The target is a DUF1902 domain-containing protein from Gammaproteobacteria, and the sequence used here may be one domain of it. The binding site is a largely helical surface that mixes hydrophobic and acidic side chains. The binder is a 125-residue nanobody.

Target sequence: MQIPTEVASSVGQPRLASVSEPRHRALTVQLTLEPQRPRSRKPHQARTVIEAHCLKPFEMEQQNNGDYHIEVPATSDEQLDEMMDDLIDETHRIASDKACWVETLITDPATGQAWD

Starting binder sequence: QVQLQESGGGLVQAGGSLRLSCAASGRELILYAMGWFRQAPGKEREFVAAISHFGARTKYVDSVKGRFTISRDNSKNTVYLEMNSLKPEDTAVYYCGATETFGKSVEDPDAYEYWGQGTQVTVSS

Here is the predicted structure of the unmutated complex.
Amino acid sequence: MQIPTEVASSVGQPRLASVSEPRHRALTVQLTLEPQRPRSRKPHQARTVIEAHCLKPFEMEQQNNGDYHIEVPATSDEQLDEMMDDLIDETHRIASDKACWVETLITDPATGQAWD
Amino acid sequence: QVQLQESGGGLVQAGGSLRLSCAASGRELILYAMGWFRQAPGKEREFVAAISHFGARTKYVDSVKGRFTISRDNSKNTVYLEMNSLKPEDTAVYYCGATETFGKSVEDPDAYEYWGQGTQVTVSS
Repeated sequence: MQIPTEVASSVGQPRLASVSEPRHRALTVQLTLEPQRPRSRKPHQARTVIEAHCLKPFEMEQQNNGDYHIEVPATSDEQLDEMMDDLIDETHRIASDKACWVETLITDPATGQAWD
Repeated sequence: QVQLQESGGGLVQAGGSLRLSCAASGRELILYAMGWFRQAPGKEREFVAAISHFGARTKYVDSVKGRFTISRDNSKNTVYLEMNSLKPEDTAVYYCGATETFGKSVEDPDAYEYWGQGTQVTVSS
């Protein structure tokens, strides 16, 4: 019995890798921003950029206490770990660009897993 | 499930500059690490550059370091490749690809699940 389908990639087209359907993870993000200089308004600017660049893509909702809830689609725990570590590193880069310090804590309240 | 479309290619003299764009639709690009690859006639597809989900990490093939810059704007669902100091050796069809992780395999075209149709870059002497 012949299986006739071969991935047709010999002419300039790379082979496709399979992709699992993502599952959404409900996560909490806590951002603590401090200016490097007193009386600076730069933490507000840094927060606005972080929200737009890092959080709003995940259907962000800010809570009354100032924390954020986000819905992160991920296809595996490895992908989620890498995305959250990269998110945290990017918040550090944004804060540094605005002359701020940032502490970013991400938690999964369902499991207690955390990234910092 | 994500569709990728490259643009910005063309003919340029050596030493010139081009900026390629890769626009995504169907899903948010932030789900993916992104790569640029290129293929010259008679050659295999070659890794050029990659960028992590939020852009905190980048990687380049040695031959383009200092000349090419990869970037992304997740709010526009787009990845860019700024190419400066172009050489005839950069002549190729350029493809953007999407993969789940920025890990060790980001240079491997077989790790990429989605590809654009490509855009031609031609550098004349």

All structures and binding outcomes here come from computer predictions of the complex, not from measurement. Residues are numbered sequentially along each chain, without an antibody numbering scheme.

In the starting model, the binder's CDR2 lies against the target helices, CDR1 reaches target E21, F58, P73 and Q79, and CDR3 meets target A17, V19, T75 and E82. Each design is made from the running best, initially the starting binder, and its swaps carry forward only if it replaces that best.

## Design 1: R27I, F54L, G103P

The combined R27I, F54L and G103P swaps reduce predicted affinity for the target. In CDR1, I27 loses the salt bridge that R27 makes with target E21. In CDR2, F54 nestles against target C54, F58, D86, L87 and E90, whereas the smaller leucine no longer reaches C54 or E90. The pose shifts, and although P103 in CDR3 now rests against target E82, binder E100 loses its hydrogen bond to target T75. Any of these losses could contribute, and the swaps are dropped.

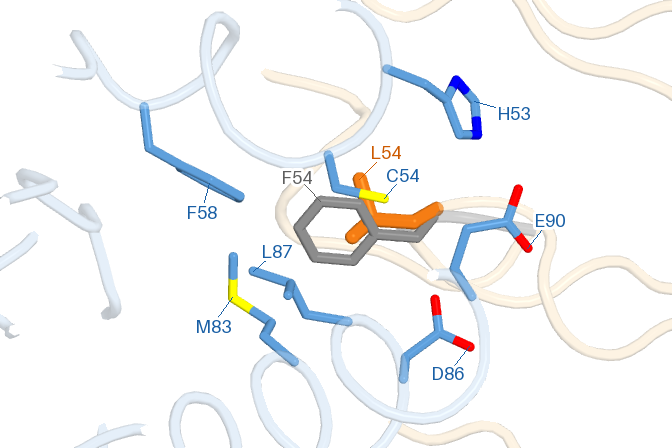
Binder F54L, with the old side chain in gray, the new in orange, and target residues including C54, F58, L87 and E90 in blue. In every panel, a dashed line is a polar contact in that particular model; the text counts only contacts that most of the models share.

## Design 2: F54L, T101K, Y114W

With F54L, T101K and Y114W, the nanobody is predicted to bind more loosely. L54 keeps its backbone hydrogen bonds to target H53 and D86, but in a shifted pose its packing shrinks to D86 and L87. In CDR3, K101 adds contact with target E78, while W114 loses the tyrosine's faint contact with target V19. Leucine again covers less of the target than phenylalanine, a plausible cause, though the accompanying swaps prevent a firm attribution.

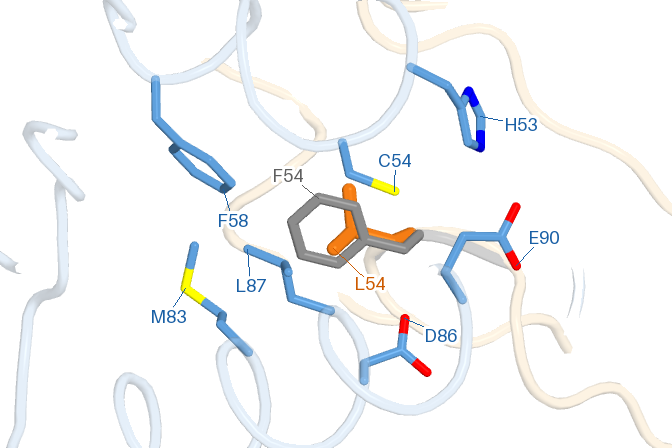
Binder F54L among target H53, C54, F58, D86, L87 and E90.

## Design 3: G55N, R57Y, D110I

After G55N, R57Y and D110I, modelled binding deteriorates. In CDR2, R57 forms salt bridges with target D86 and D89. Tyrosine lies against both and hydrogen bonds to D89, but offers them no opposite charge, which may explain the decline. N55 gains a backbone hydrogen bond to target E90, and CDR3 position 110 has no lasting contact before or after. The pose also shifts, with binder E100 releasing target T75.

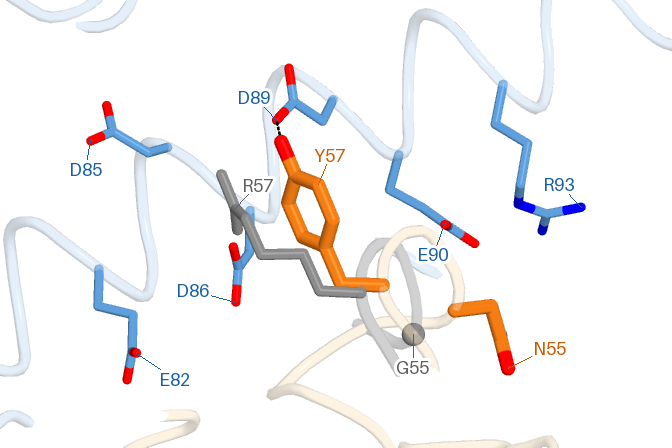
Binder R57Y and G55N beside target D86, D89 and E90.

## Design 4: F54Y

If F54Y is introduced alone, the predicted result is impaired binding. Tyrosine packs against the same target residues as phenylalanine and gains a hydrogen bond to the backbone of target C54, but the backbone hydrogen bond to target H53 disappears. The only chemical difference is a hydroxyl group, so the likely inference is that this partly hydrophobic niche accommodates the added polarity or length poorly.

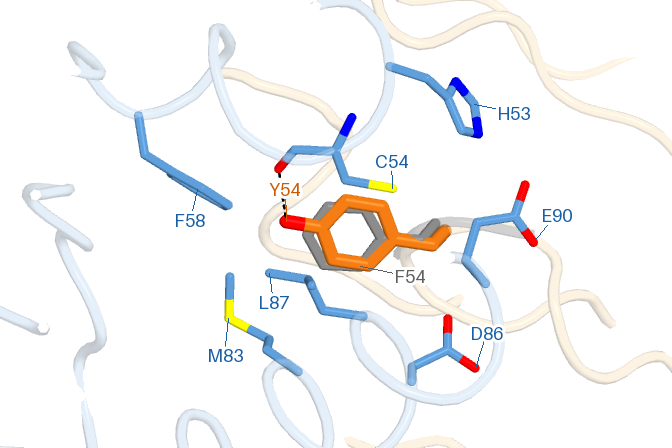
Binder F54Y with target H53, C54, F58, D86 and L87.

## Design 5: G55L, E113S

Against the target, G55L with E113S makes for an essentially unchanged binder in the prediction. G55 only grazes target D86 and E90, whereas L55 leans on target R93 and forms a backbone hydrogen bond to E90. In CDR3, the shorter S113 gives up the glutamate's packing against target A17 and V19. The gain and loss may cancel, or both may be minor. The starting binder remains the running best.

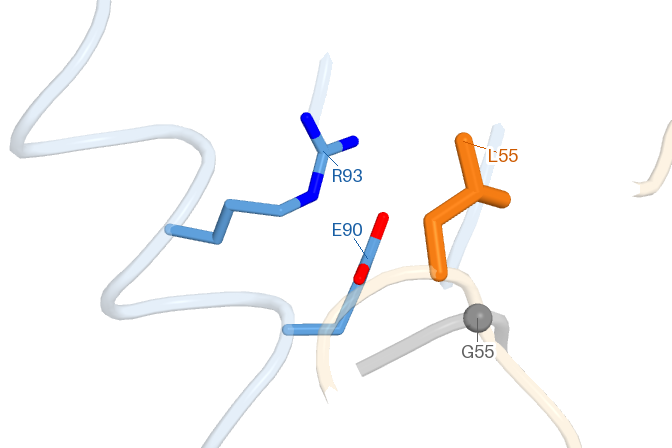
Binder G55L next to target E90 and R93.

## Design 6: G55M, R57L

The G55M and R57L swaps greatly reduce predicted affinity. L57 loses the salt bridges to target D86 and D89 and finds no replacement, while M55 merely brushes target E90 and R93. Between them, binder A56 loses its packing against target D89 and E90 as the pose shifts. A hydrocarbon side chain facing aspartates is the likelier problem, although methionine may share responsibility.

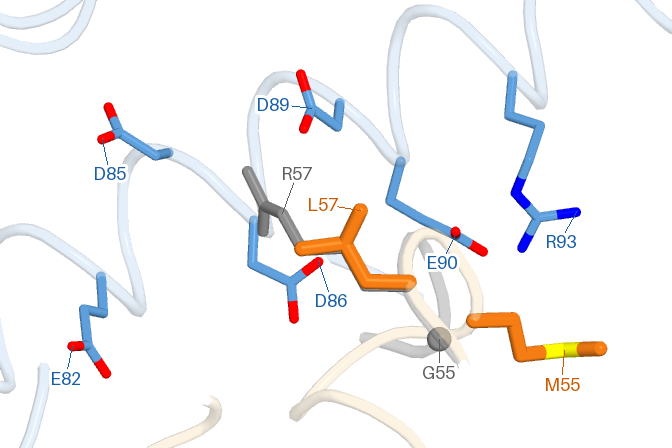
Binder R57L and G55M with target D86, D89, E90 and R93.

## Design 7: E100P

With E100P, the nanobody is expected to bind much like the running best. This CDR3 swap removes a hydrogen bond to target T75, in a loop, and leaves proline just skimming target Q79 in a shifted pose. That bond therefore seems to contribute little, as is common for polar contacts that compete with water. The swap is not kept.

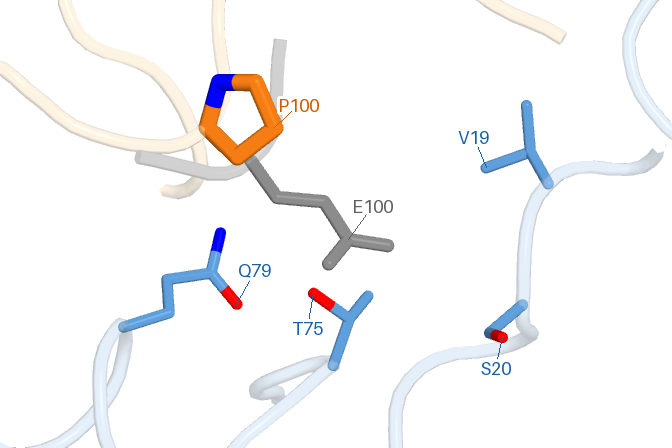
Binder E100P near target T75 and Q79.

## Design 8: H53W, Y112L

After H53W and Y112L, predicted binding improves. The binder's H53, in CDR2, packs only against target M83. Tryptophan spreads across target E82, M83 and D86 and adds a backbone hydrogen bond to D86. The pose shifts, and binder A56 gains a backbone hydrogen bond to target E90.

The broad indole ring plausibly suits this spot because it can span a turn of helix, covering both the methionine and the carbon portions of the acidic side chains. CDR3 position 112 makes no steady contact in either form, though an indirect effect cannot be excluded. Both swaps enter the running best.

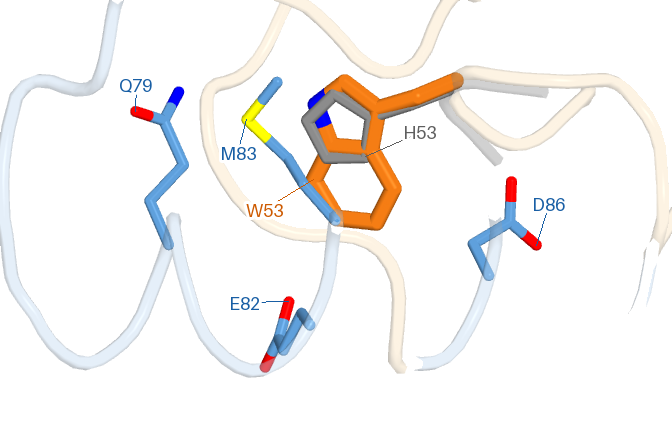
Binder H53W against target Q79, E82, M83 and D86.

## Design 9: L31F, R57K, G103D

If L31F, R57K and G103D are introduced, the computed verdict is improved binding. Contacts at the swapped positions do not explain it. F31 in CDR1 keeps target P73 but loses the leucine's contacts with P22 and Q79. K57 only lightly meets target D86, where arginine has a salt bridge, and position 103 stays without a stable contact.

The benefit may come from the shifted pose, in which binder I30 reaches target P57 and framework residue N74 forms hydrogen bonds with target H53, although the bond from binder E100 to target T75 is lost. All three swaps carry forward.

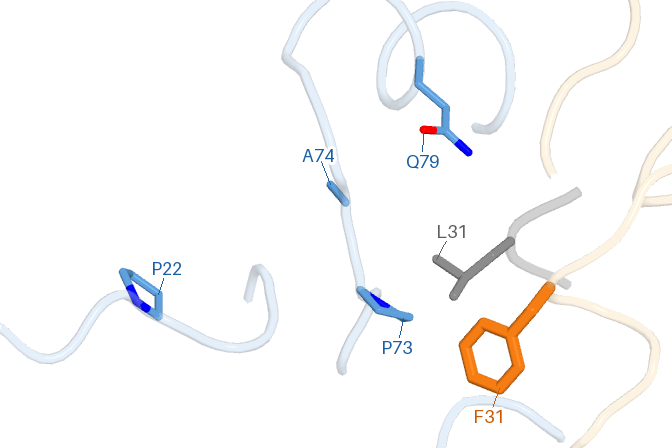
Binder L31F with target P22, P73, A74 and Q79.

## Design 10: S52H, W53N

Together, S52H and W53N make for a far worse binder in the model. H52 rests against target D86 but lacks the serine's hydrogen bond to it. The small, polar N53 surrenders the tryptophan's packing across target E82, M83 and D86, along with its backbone hydrogen bond. Binder N74 also loses a bond to the backbone of target H53. The weakened hold around D86 probably explains the drop, and neither swap is kept.

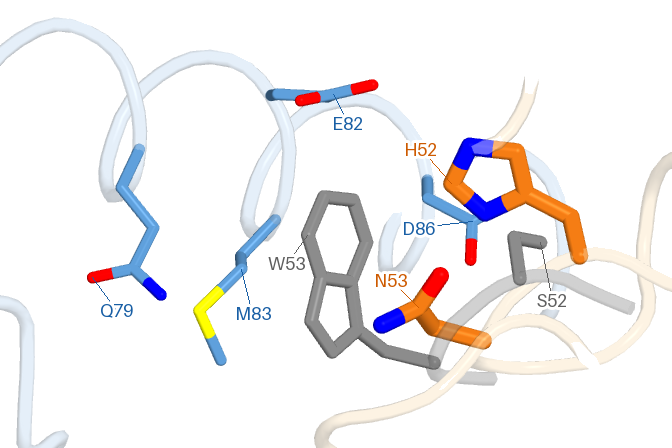
Binder W53N and S52H beside target E82, M83 and D86.

## Design 11: E28P

The E28P swap enhances predicted affinity for the target. This CDR1 position has only a glancing contact with target P57 before and after, but nearby binder F31 gains packing against target F58. Proline restricts the backbone and may hold the loop in a favorable shape. Removing a negative charge near an acidic target could also help. This design becomes the running best.

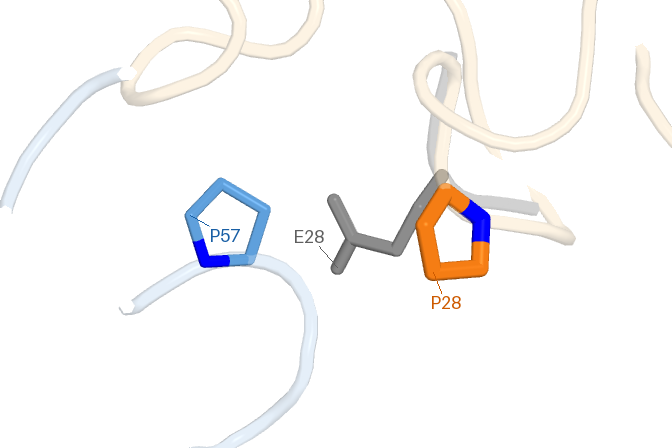
Binder E28P next to target P57.

## Design 12: S52G, W53D, F54Y

With S52G, W53D and F54Y, the nanobody is predicted to bind much more loosely. G52 has no hydroxyl to offer target D86, and D53 puts a negative charge where tryptophan lies among acidic residues. The binder adopts a different pose, with D53 forming a salt bridge to target R93 but sitting close to the like-charged E90. Y54 moves to target V49, H53 and I94 and hydrogen bonds to D97. These new contacts apparently fall well short of replacing the original CDR2 arrangement.

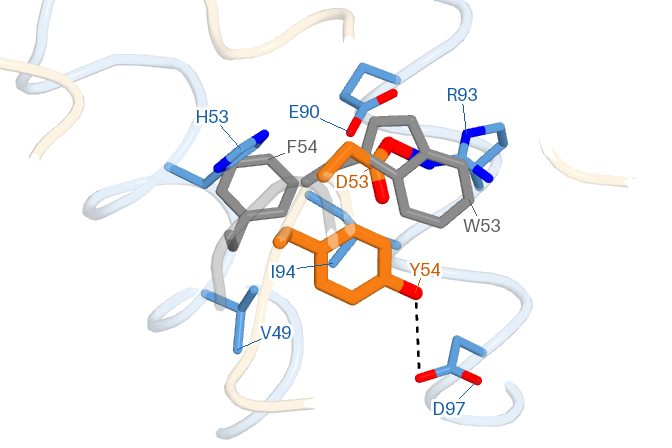
Binder F54Y and W53D with target V49, H53, E90, R93, I94 and D97, the old binder laid onto the new pose.

## Design 13: F54Y, G55L

After F54Y and G55L, modelled binding deteriorates sharply. No reliable pose emerges, so the new contacts cannot be described. F54Y is already unfavorable alone in design 4, while G55L is tolerated alongside E113S in design 5. One possibility is that losing glycine's flexibility leaves the loop, which now also carries W53, less able to accommodate tyrosine.

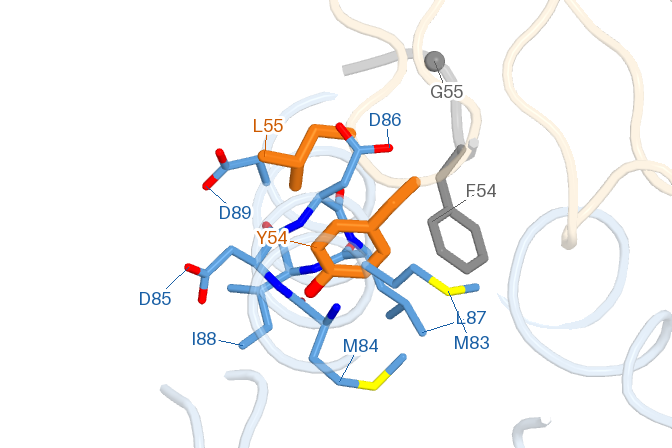
Binder F54Y and G55L laid onto the earlier design's pose, with target M83, D86, L87 and D89.

## Design 14: F31L

If F31L is introduced, the prediction is no appreciable change in binding. Restoring the original leucine preserves packing against target P73 and loses that against F58. Either hydrophobic side chain thus appears adequate, which suggests that the gains in designs 9 and 11 do not rest mainly on this aromatic ring. The running best retains F31.

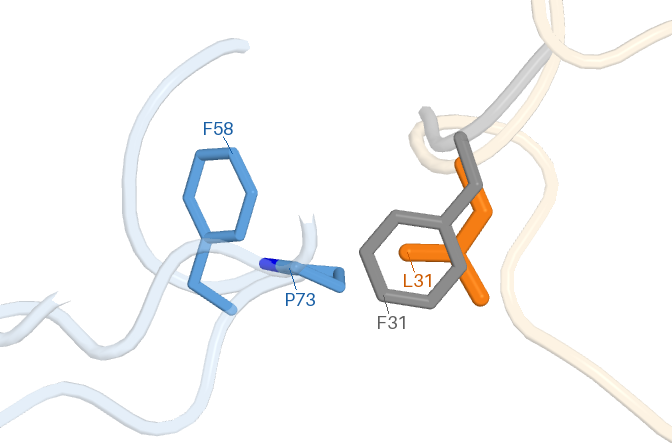
Binder F31L with target F58 and P73.

## Design 15: I30Y, S52G, F54L

Against the target, I30Y, S52G and F54L make for a far worse predicted binder. The model cannot place this variant with confidence. In the running best, I30 lies against target P57 and F58, S52 hydrogen bonds to target D86, and F54 contacts both helical stretches. Disturbing all three probably removes too much support, but their separate effects are unresolved.

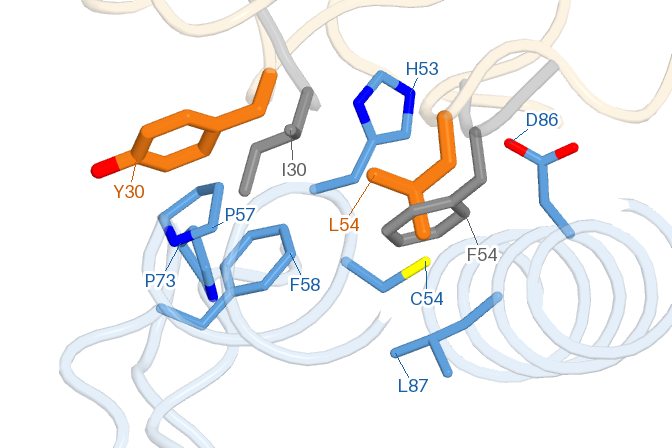
Binder F54L and I30Y with target C54, P57, F58, D86 and L87.

## Design 16: A56G

The A56G swap greatly reduces predicted affinity. In CDR2, A56 sits against target D89 and E90 and makes a backbone hydrogen bond to E90. Glycine loses these contacts and bonds through its backbone to target D86 instead, while binder F31 loses contact with target F58. The large effect of removing one methyl group suggests that alanine both fills a close-fitting space and steadies the loop. The swap is dropped.

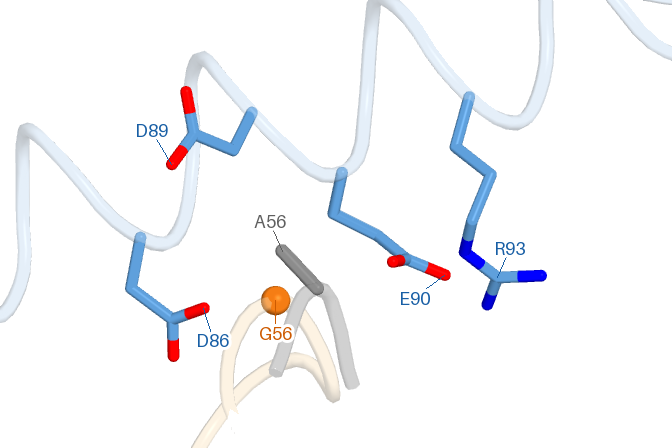
Binder A56G beside target D86, D89, E90 and R93.

## The resulting binder

The overall best is design 11, which carries E28P, L31F, H53W, R57K, G103D and Y112L. It is predicted to bind far better than the starting binder, and its interface is modelled with confidence.

Final binder sequence: QVQLQESGGGLVQAGGSLRLSCAASGRPLIFYAMGWFRQAPGKEREFVAAISWFGAKTKYVDSVKGRFTISRDNSKNTVYLEMNSLKPEDTAVYYCGATETFDKSVEDPDALEYWGQGTQVTVSS

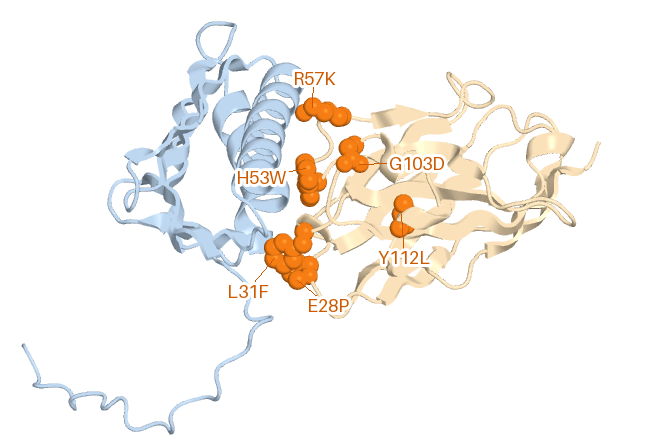
The whole final complex, with the target in pale blue, the binder in pale orange, and side chains that differ from the start as orange spheres.

## What the target wants

The predictions favor an interface carried by CDR2 and centered on target D86. They prefer a small hydrogen-bonding serine at binder position 52, a broad tryptophan at 53 over target E82 and M83, phenylalanine at 54 against target C54, F58 and L87, and a compact alanine at 56 beside target D89 and E90. A positive charge appears to suit position 57, where lysine forms a salt bridge with target D86 in the final model. Single swaps support the preferences at 54 and 56, whereas those at 52, 53 and 57 are inferred from combinations.

Around this core, the models favor proline at binder position 28 and hydrophobic side chains at 30 and 31 facing target P57, F58 and P73, with leucine or phenylalanine serving about equally at 31. Binder framework residues N74 and S75 add contacts with target H53 and A52, while the CDR3 hydrogen bond to target T75 appears dispensable.

The predictions argue against tyrosine at binder position 54 and glycine at 56. With less certainty about each individual cause, they also disfavor leucine at 54, replacing the serine at 52, small polar or acidic residues at 53, and uncharged residues at 57.